# Minibinder design against an Enterobacterales DUF2383 domain-containing protein

The starting design was a 66-residue helical minibinder that lay with its second and third helices against a largely hydrophobic, helical face of the target, a DUF2383 domain-containing protein from Enterobacterales.

Target sequence: MSAKFSRGHIMSVNEQSIYDAALARWGHDRQMLKIIDACSQLAGALSRFLTHEQNVGQVCAAAVEVDIMIEQLRSGGMGAIMEDEKIRKLHRLARRLLPQDSPQTTDATFAPDNLINEALDAGEQALALYNRGRSTAADKRLAARFIRKAVGHFWHVAQHCISEAQREATPSREVSA

Starting binder sequence: MSKELKEIEEKLKKLKSGDIDPHEAILSAFFAFFGINDDEDKLKEFAELLVEFIKLVYEIFIKKKK

In silico complex, binder last:
């Protein structure tokens, strides 16, 4: 086990209570100003680290402050929106990291039957666990993992569909998913 | 039925009837999924609706290209 704080270790009632109390005491606007300050401090720590004026420990300390502030923002009502944006940005990052021969993918290189079959298989495995005669809490948690797997495979199909609609509506050579 | 699951059902109905942009319906389903976090009963109903969405998207976007 690394020495890192796990949200399972800290995301007990105590951590959520701290975030709730901070928001109730100071309000959304003041907490957003604190996020701005934490981001500015991290930028400074990174600059001093890259110029060898500080060690990585200072960067980590500043990064943790930003992490706490972002978690407070997530828990204070923006969580669903932030999660959606995170998925969109991770998809874009994954596309930039994948090898590509061409900016446009044709149907001949896209294997939707495989992705759909993998998504359906994961979804059916989740349903089988839910529909057991003696489903346990552990079975339900495993089923949730299969649902996330199904969503992941289906996400790639959804991105292909979105790219096709953008290509049809906007005849641009630089359109990205 | 939860708010998130009701949204998914509404989007599924509109997708079947053609009353919604299929890409918007798919994105809305993903939003609703991430709003259902820790409720095991919601996740079961979501899994049933997710399988229906996947099959319908296959019929609309992929089967037509055969």
């Amino acid at each position: 086990m690394s020495a890192k704080f796990s949200r399972g270790h800290i995301m007990s009632v105590n951590e959520q209570s701290i975030y709730d109390a901070a928001l109730a005491r100071w309000g959304h606007d003041r907490q957003m100003l604190k996020i701005i300050d934490a981001c500015s401090q991290l930028a400074g720590a990174l600059s001093r680290f890259l110029t060898h004026e500080q060690n990585v420990g200072q960067v980590c300390a500043a990064a943790v402050e930003v992490d706490i502030m972002i978690e407070q923002l997530r828990s204070g009502g923006m969580g669903a929106i932030m999660e959606d944006e995170k998925i969109r940005k991770l998809h874009r990052l994954a596309r930039r990291l994948l090898p590509q021969d061409s900016p446009q993918t044709t149907d001949a290189t896209f294997a939707p039957d495989n992705l759909i079959n993998e998504a359906l298989d994961a979804g059916e495995q989740a349903l089988a666990l839910y529909n057991r005669g003696r489903s346990t809490a552990a079975d339900k948690r495993l089923a949730a993992r299969f649902i996330r797997k199904a969503v992941g495979h289906f996400w790639h199909v959804a991105q292909h569909c979105i790219s096709e609609a953008q290509r049809e509506a906007t005849p641009s050579r630089e359109v990205s998913a | 039925m939860s708010k998130e699951l009701k949204e998914i059902e509404e989007k599924l109905k509109k997708l079947k009837s053609g009353d919604i942009d299929p890409h918007e319906a798919i994105l809305s389903a993903f939003f609703a999924f991430f709003g259902i976090n820790d409720d095991e009963d919601k996740l079961k109903e979501f899994a049933e609706l997710l399988v229906e969405f996947i099959k319908l998207v296959y019929e609309i976007f992929i089967k037509k290209k055969k």

Binder helix 2 (H23 to F34) mainly covered the target's stretch from I147 to I162. Helix 3 (E40 to K65) ran from target K140 and Y130 past L127, F154 and I116, ending in a salt bridge to E164. Positions up to 66 below are the binder's, and all higher numbers are the target's.

All structures and binding effects here were predicted by computation, and none was measured in an experiment. Each round modified the incumbent, the best design up to that point, and was compared with it.

Round 1. F30->W and F46->W enlarged two aromatics: F30 of helix 2, which lay against target V151, F154 and W155, and F46 of helix 3, which touched I147. The variant underperformed in silico. No reliable pose emerged, possibly because one or both indoles were too bulky.

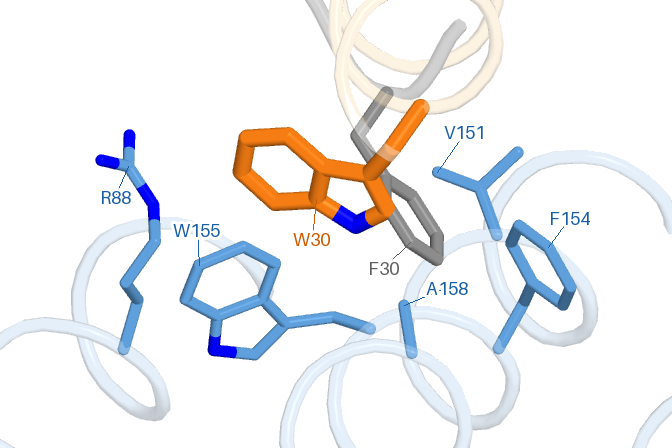
F30->W near target V151, F154 and W155, with the old side chain gray, the new one orange and target residues blue. Each close-up shows one of several predicted models, with close polar atoms joined by dashes; a bond that most other predictions lack is treated as absent in the text.

Round 2. F30->Y added a hydroxyl to the same ring, and E48->I removed a charge beside target L127. Predicted binding was about unchanged, and the incumbent stayed. Y30 retained only W155, I48 still met L127, and binder I26 and L43 reached F154 and I147. Gains and losses may have balanced.

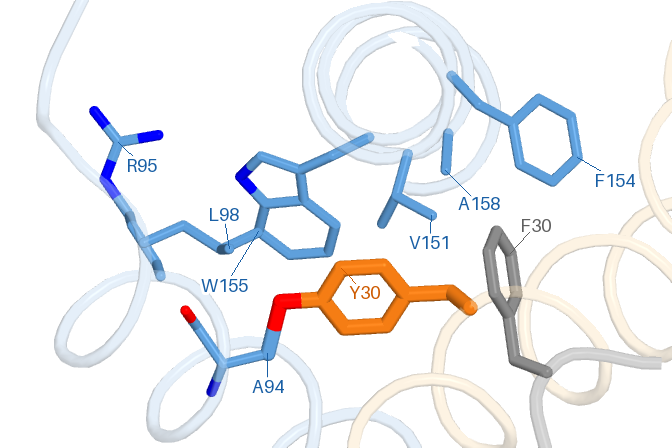
F30->Y with target R95, L98, V151, F154 and W155.

Round 3. F31->Y altered a helix 2 residue with no steady target contact, while K65->N replaced the lysine paired with target E164. The calculation showed no real preference, so neither was kept. Y31 reached K86 and L90, and N65 had no steady partner, suggesting that the salt bridge was dispensable or its loss offset.

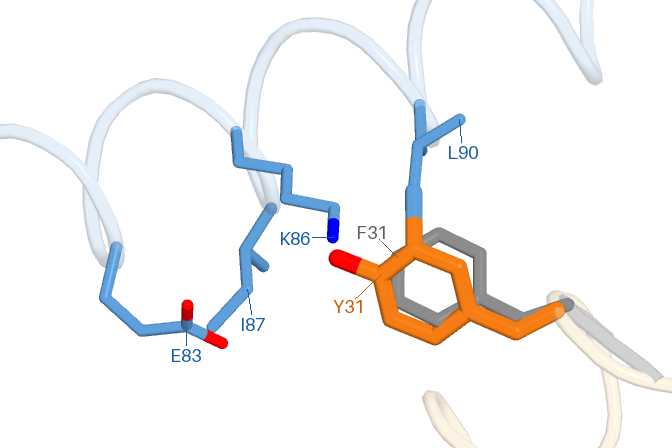
F31->Y with target K86, I87 and L90, the old binder overlaid on the new pose.

Round 4. A47->I enlarged a small helix 3 residue nestled against target L127 and I147, and K65->R changed the cation facing E164. The predicted effect was negative, and the binder's placement became uncertain. Since arginine preserves the charge, crowding at position 47 seemed the likelier cause.

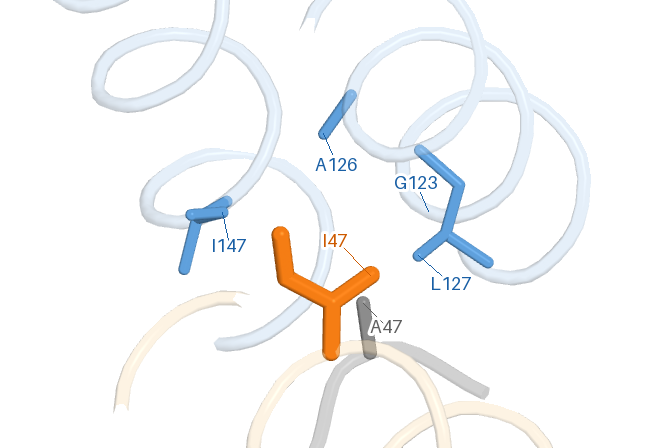
A47->I among target G123, A126, L127 and I147.

Round 5. H23->V changed a helix 2 residue resting on target I162, and K66->Y the terminal residue, which grazed D113. The result was a computed tie, leaving the incumbent in place. Both new residues kept those contacts, while binder L43 gained I147 and F30 lost F154. These peripheral positions appeared tolerant.

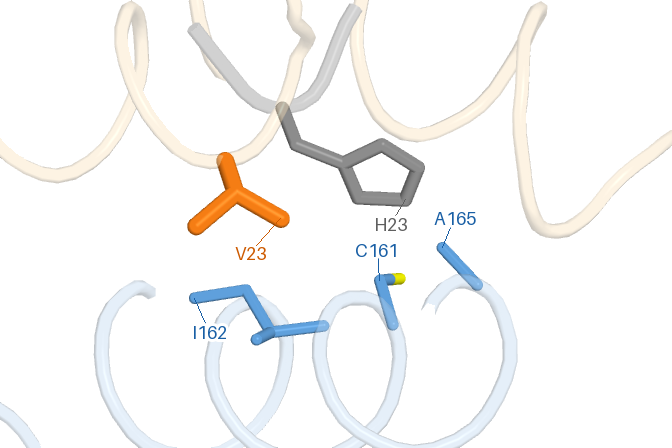
H23->V beside target C161, I162 and A165.

Round 6. F33->I removed a helix 2 ring covering target I147 and V151, and K44->G removed the helix 3 side chain lying on Y130. The calculation disfavored the pair and gave no dependable pose. Isoleucine may have covered too little surface, and glycine tends to destabilize helices.

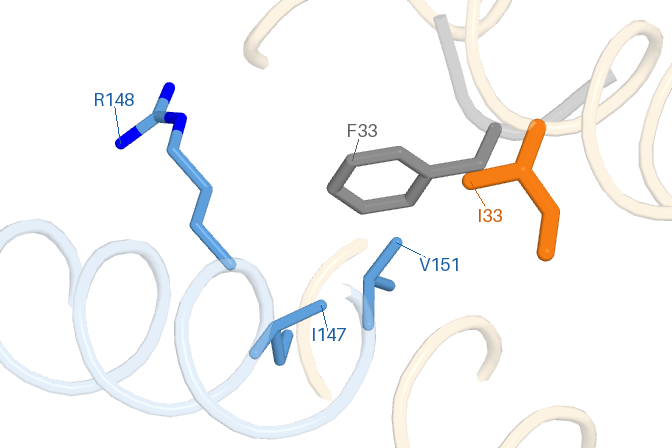
F33->I near target I147, R148 and V151, the variant overlaid on the earlier pose.

Round 7. F34->I replaced the ring touching target I87, and I54->M changed a central helix 3 residue surrounded by I116, A119, L120 and F154. This variant outperformed in silico and became the incumbent. I34 met L97, M54 kept the same neighbors, and binder L27 and L43 gained L90 and I147. Flexible methionine may have fitted the hollow better, though either replacement could have been responsible.

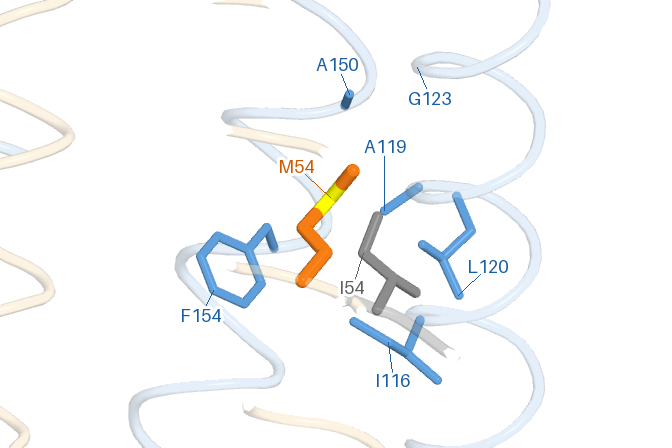
I54->M among target I116, A119, L120, A150 and F154.

Round 8. L27->H, L50->M and I62->V altered residues that touched, respectively, target L90 and H91, F154, and I116 and C161. Predicted binding was far weaker. With no trustworthy pose, the cause was unclear, although added polarity at 27 or reduced bulk at 62 could have loosened the packing.

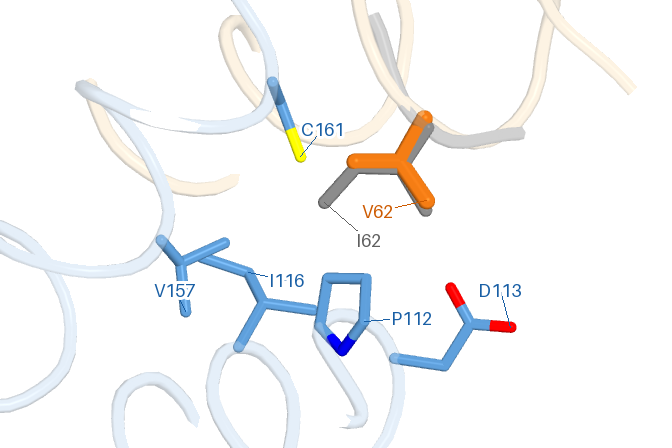
I62->V near target I116, V157 and C161, the variant overlaid on the earlier pose.

Round 9. I26->N and L27->E made neighboring helix 2 residues polar. I26 had contacted target W155, A158 and I162, and L27 had contacted L90 and H91. The design underperformed in silico. N26 held only W155, E27 merely brushed W155 and Q159, and binder F30 and L50 both lost F154. Thinner hydrophobic packing was a plausible explanation.

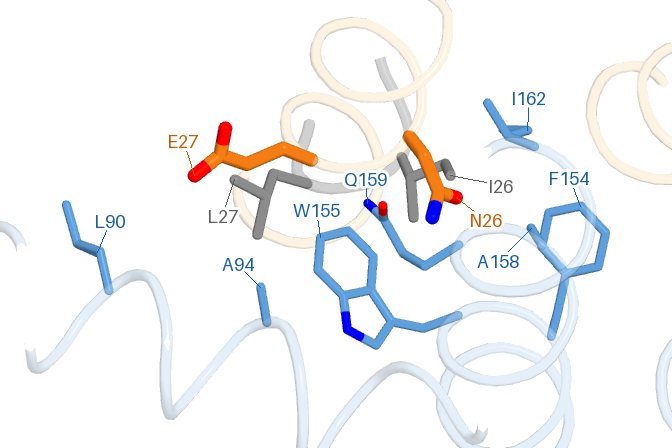
I26->N and L27->E with target L90, W155, A158, Q159 and I162.

Round 10. F30->Y was paired with F46->W. F30 still lay on target V151, F154 and W155, and F46 now touched I147 and V151. The predicted effect was strongly negative, with no settled pose. Y30 had been tolerated in round 2, whereas W46 also featured in round 1, so suspicion fell on the tryptophan.

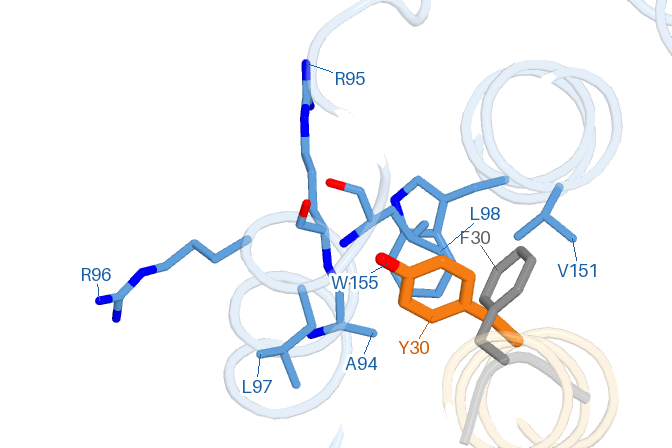
F30->Y near target R95, L98, V151 and W155, the variant overlaid on the earlier pose.

Round 11. H23->E replaced a histidine that touched target H91 and I162, with a backbone hydrogen bond to H91. L50->F enlarged a helix 3 residue resting on F154. The calculation favored the pair, which was carried forward. E23 kept only I162, F50 spanned A150, V151 and F154, and binder A47 traded L127 for Y130. The ring probably filled spare hydrophobic space, but it was not tested alone.

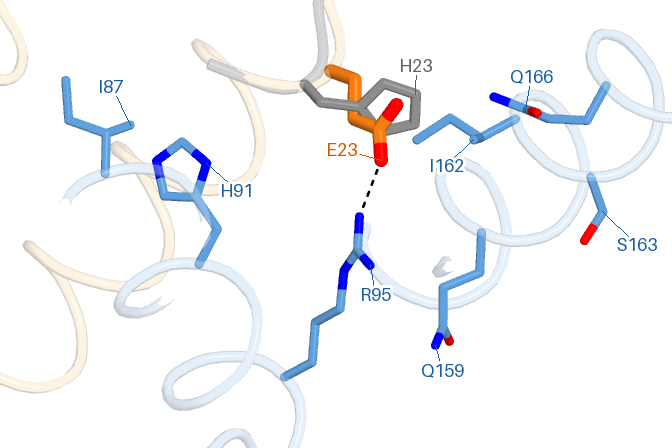
H23->E with target H91, R95 and I162.

Round 12. E40->F replaced the acid beside target K140, and V51->A shortened a residue against G123 and L127, both on helix 3. The variant fell far below the incumbent in silico and could not be placed reliably. Losing charge complementarity, opening a cavity, or both could have accounted for this.

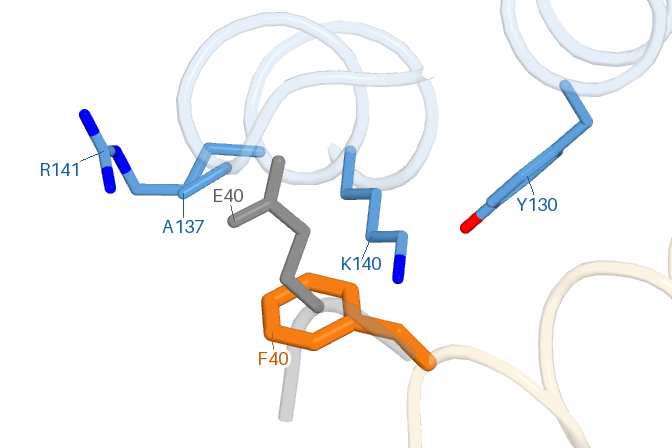
E40->F near target Y130, K140 and R141.

Round 13. A47->P and F53->I changed helix 3 residues, the first touching target Y130 and I147 and the second F154. The calculation strongly disfavored them and yielded no convincing pose. Proline likely disrupted the helix, and losing the aromatic ring may have added to the cost.

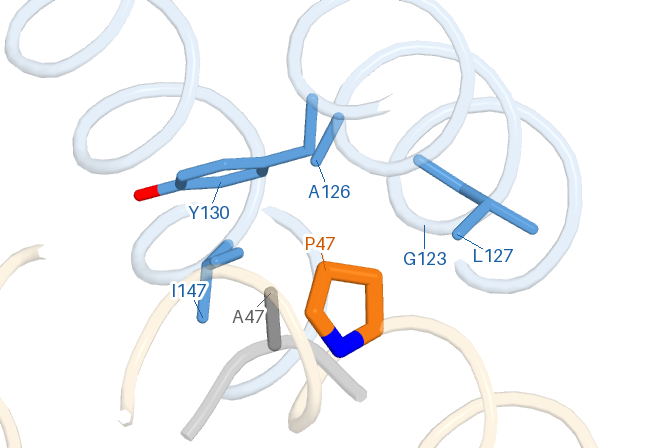
A47->P near target L127, Y130 and I147.

Round 14. L27->E, E59->V and K65->N were made together. L27 had lain against target H91 and W155, E59 had no steady contact, and K65 now paired with E168. Predicted binding was stronger, and the variant became the incumbent. E27 formed a salt bridge with R95, V59 remained without a partner, N65 touched C161, and binder K66 engaged D113. The R95 pairing may have helped. It was absent in round 9, where E27 accompanied N26 on an earlier background.

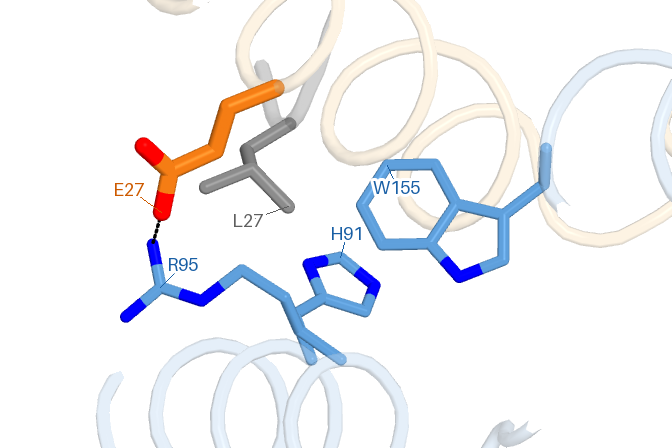
L27->E with target H91, R95 and W155.

Round 15. P22->L changed a helix 2 residue without steady contact, F31->Y a ring now on target H91, and K66->Q the lysine salt-bridged to D113. The predicted effect was negative. L22 only grazed C161, Y31 only grazed L90 and A94, and Q66 had no steady partner. The lost charge pair may have mattered, as may the H91 contact, which F31 had lacked in round 3.

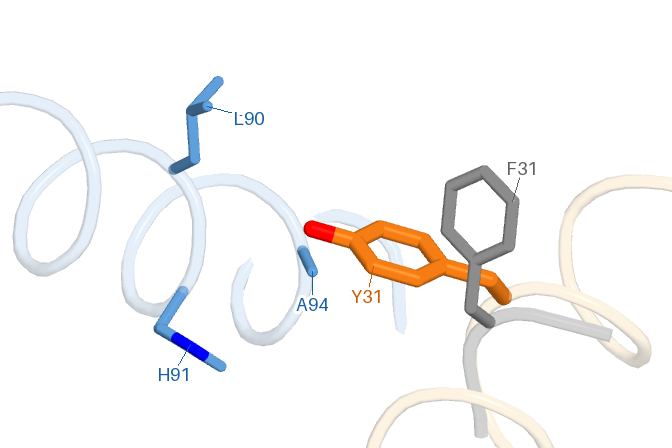
F31->Y beside target L90, H91 and A94.

Round 16. F33->H and Y58->H replaced aromatics lying, respectively, on target R148 and V151 and on I116. Predicted binding was much weaker. Both histidines kept those neighbors, but the pose shifted, and binder F30, I62 and N65 lost L98, F154 and C161. Smaller, more polar rings probably anchored the helices less well.

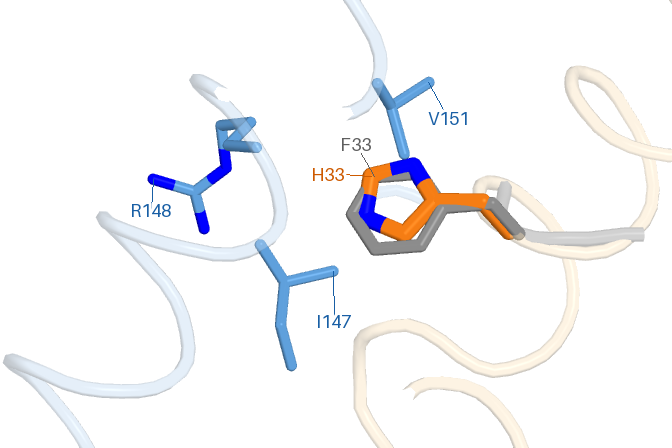
F33->H with target I147, R148 and V151, the old binder overlaid on the new pose.

Round 17. I26->N changed the residue on target W155 and A158, and F61->Y the helix 3 ring against C161, I162 and A165. The calculation disfavored the variant. N26 kept its neighbors, but Y61 had no steady contact, the E27–R95 salt bridge disappeared, and binder I62 lost F154 and V157. Together with round 9, this suggested that asparagine suited position 26 poorly, though the new hydroxyl may also have displaced ring 61.

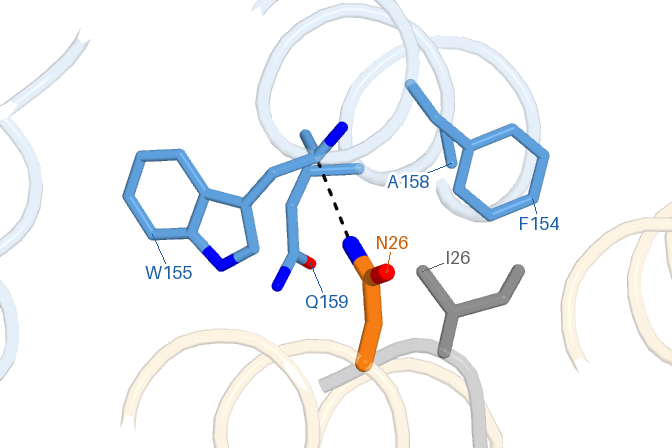
I26->N with target F154, W155, A158 and Q159.

The best design overall came from round 14 and carried H23->E, L27->E, F34->I, L50->F, I54->M, E59->V and K65->N. It far outperformed the start in silico, and its interface was modelled with confidence.

Final binder sequence: MSKELKEIEEKLKKLKSGDIDPEEAIESAFFAFIGINDDEDKLKEFAELFVEFMKLVYVIFIKKNK

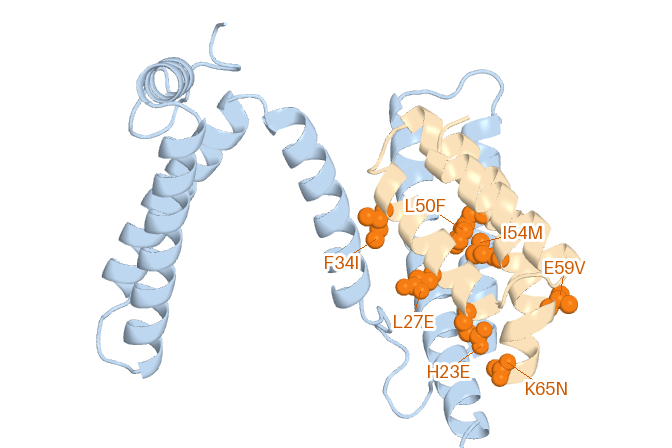
The final complex, with the target pale blue, the binder pale orange and side chains that differ from the start as orange spheres.

The predictions favored a hydrophobic core over target I147, A150, V151, F154 and W155, formed by binder phenylalanines at 30, 33, 46, 50 and 53, with isoleucine at 26 and methionine at 54. Alanine at 47 and valine at 51 suited the close approach to the G123–Y130 helix, while Y58, F61 and I62 covered I116 and the surface around C161. At the rim, the preferred model paired binder E27 with R95, D38 with R148, K55 with E124 and K66 with D113.

Because replacements were always combined, the cautions are inferences. The calculations argued against tryptophan at 46, isoleucine or proline at 47, asparagine at 26 and smaller side chains at 33. More broadly, they favored keeping the core nonpolar, the helices unbroken and the charges at the edge, facing opposite charges on the target.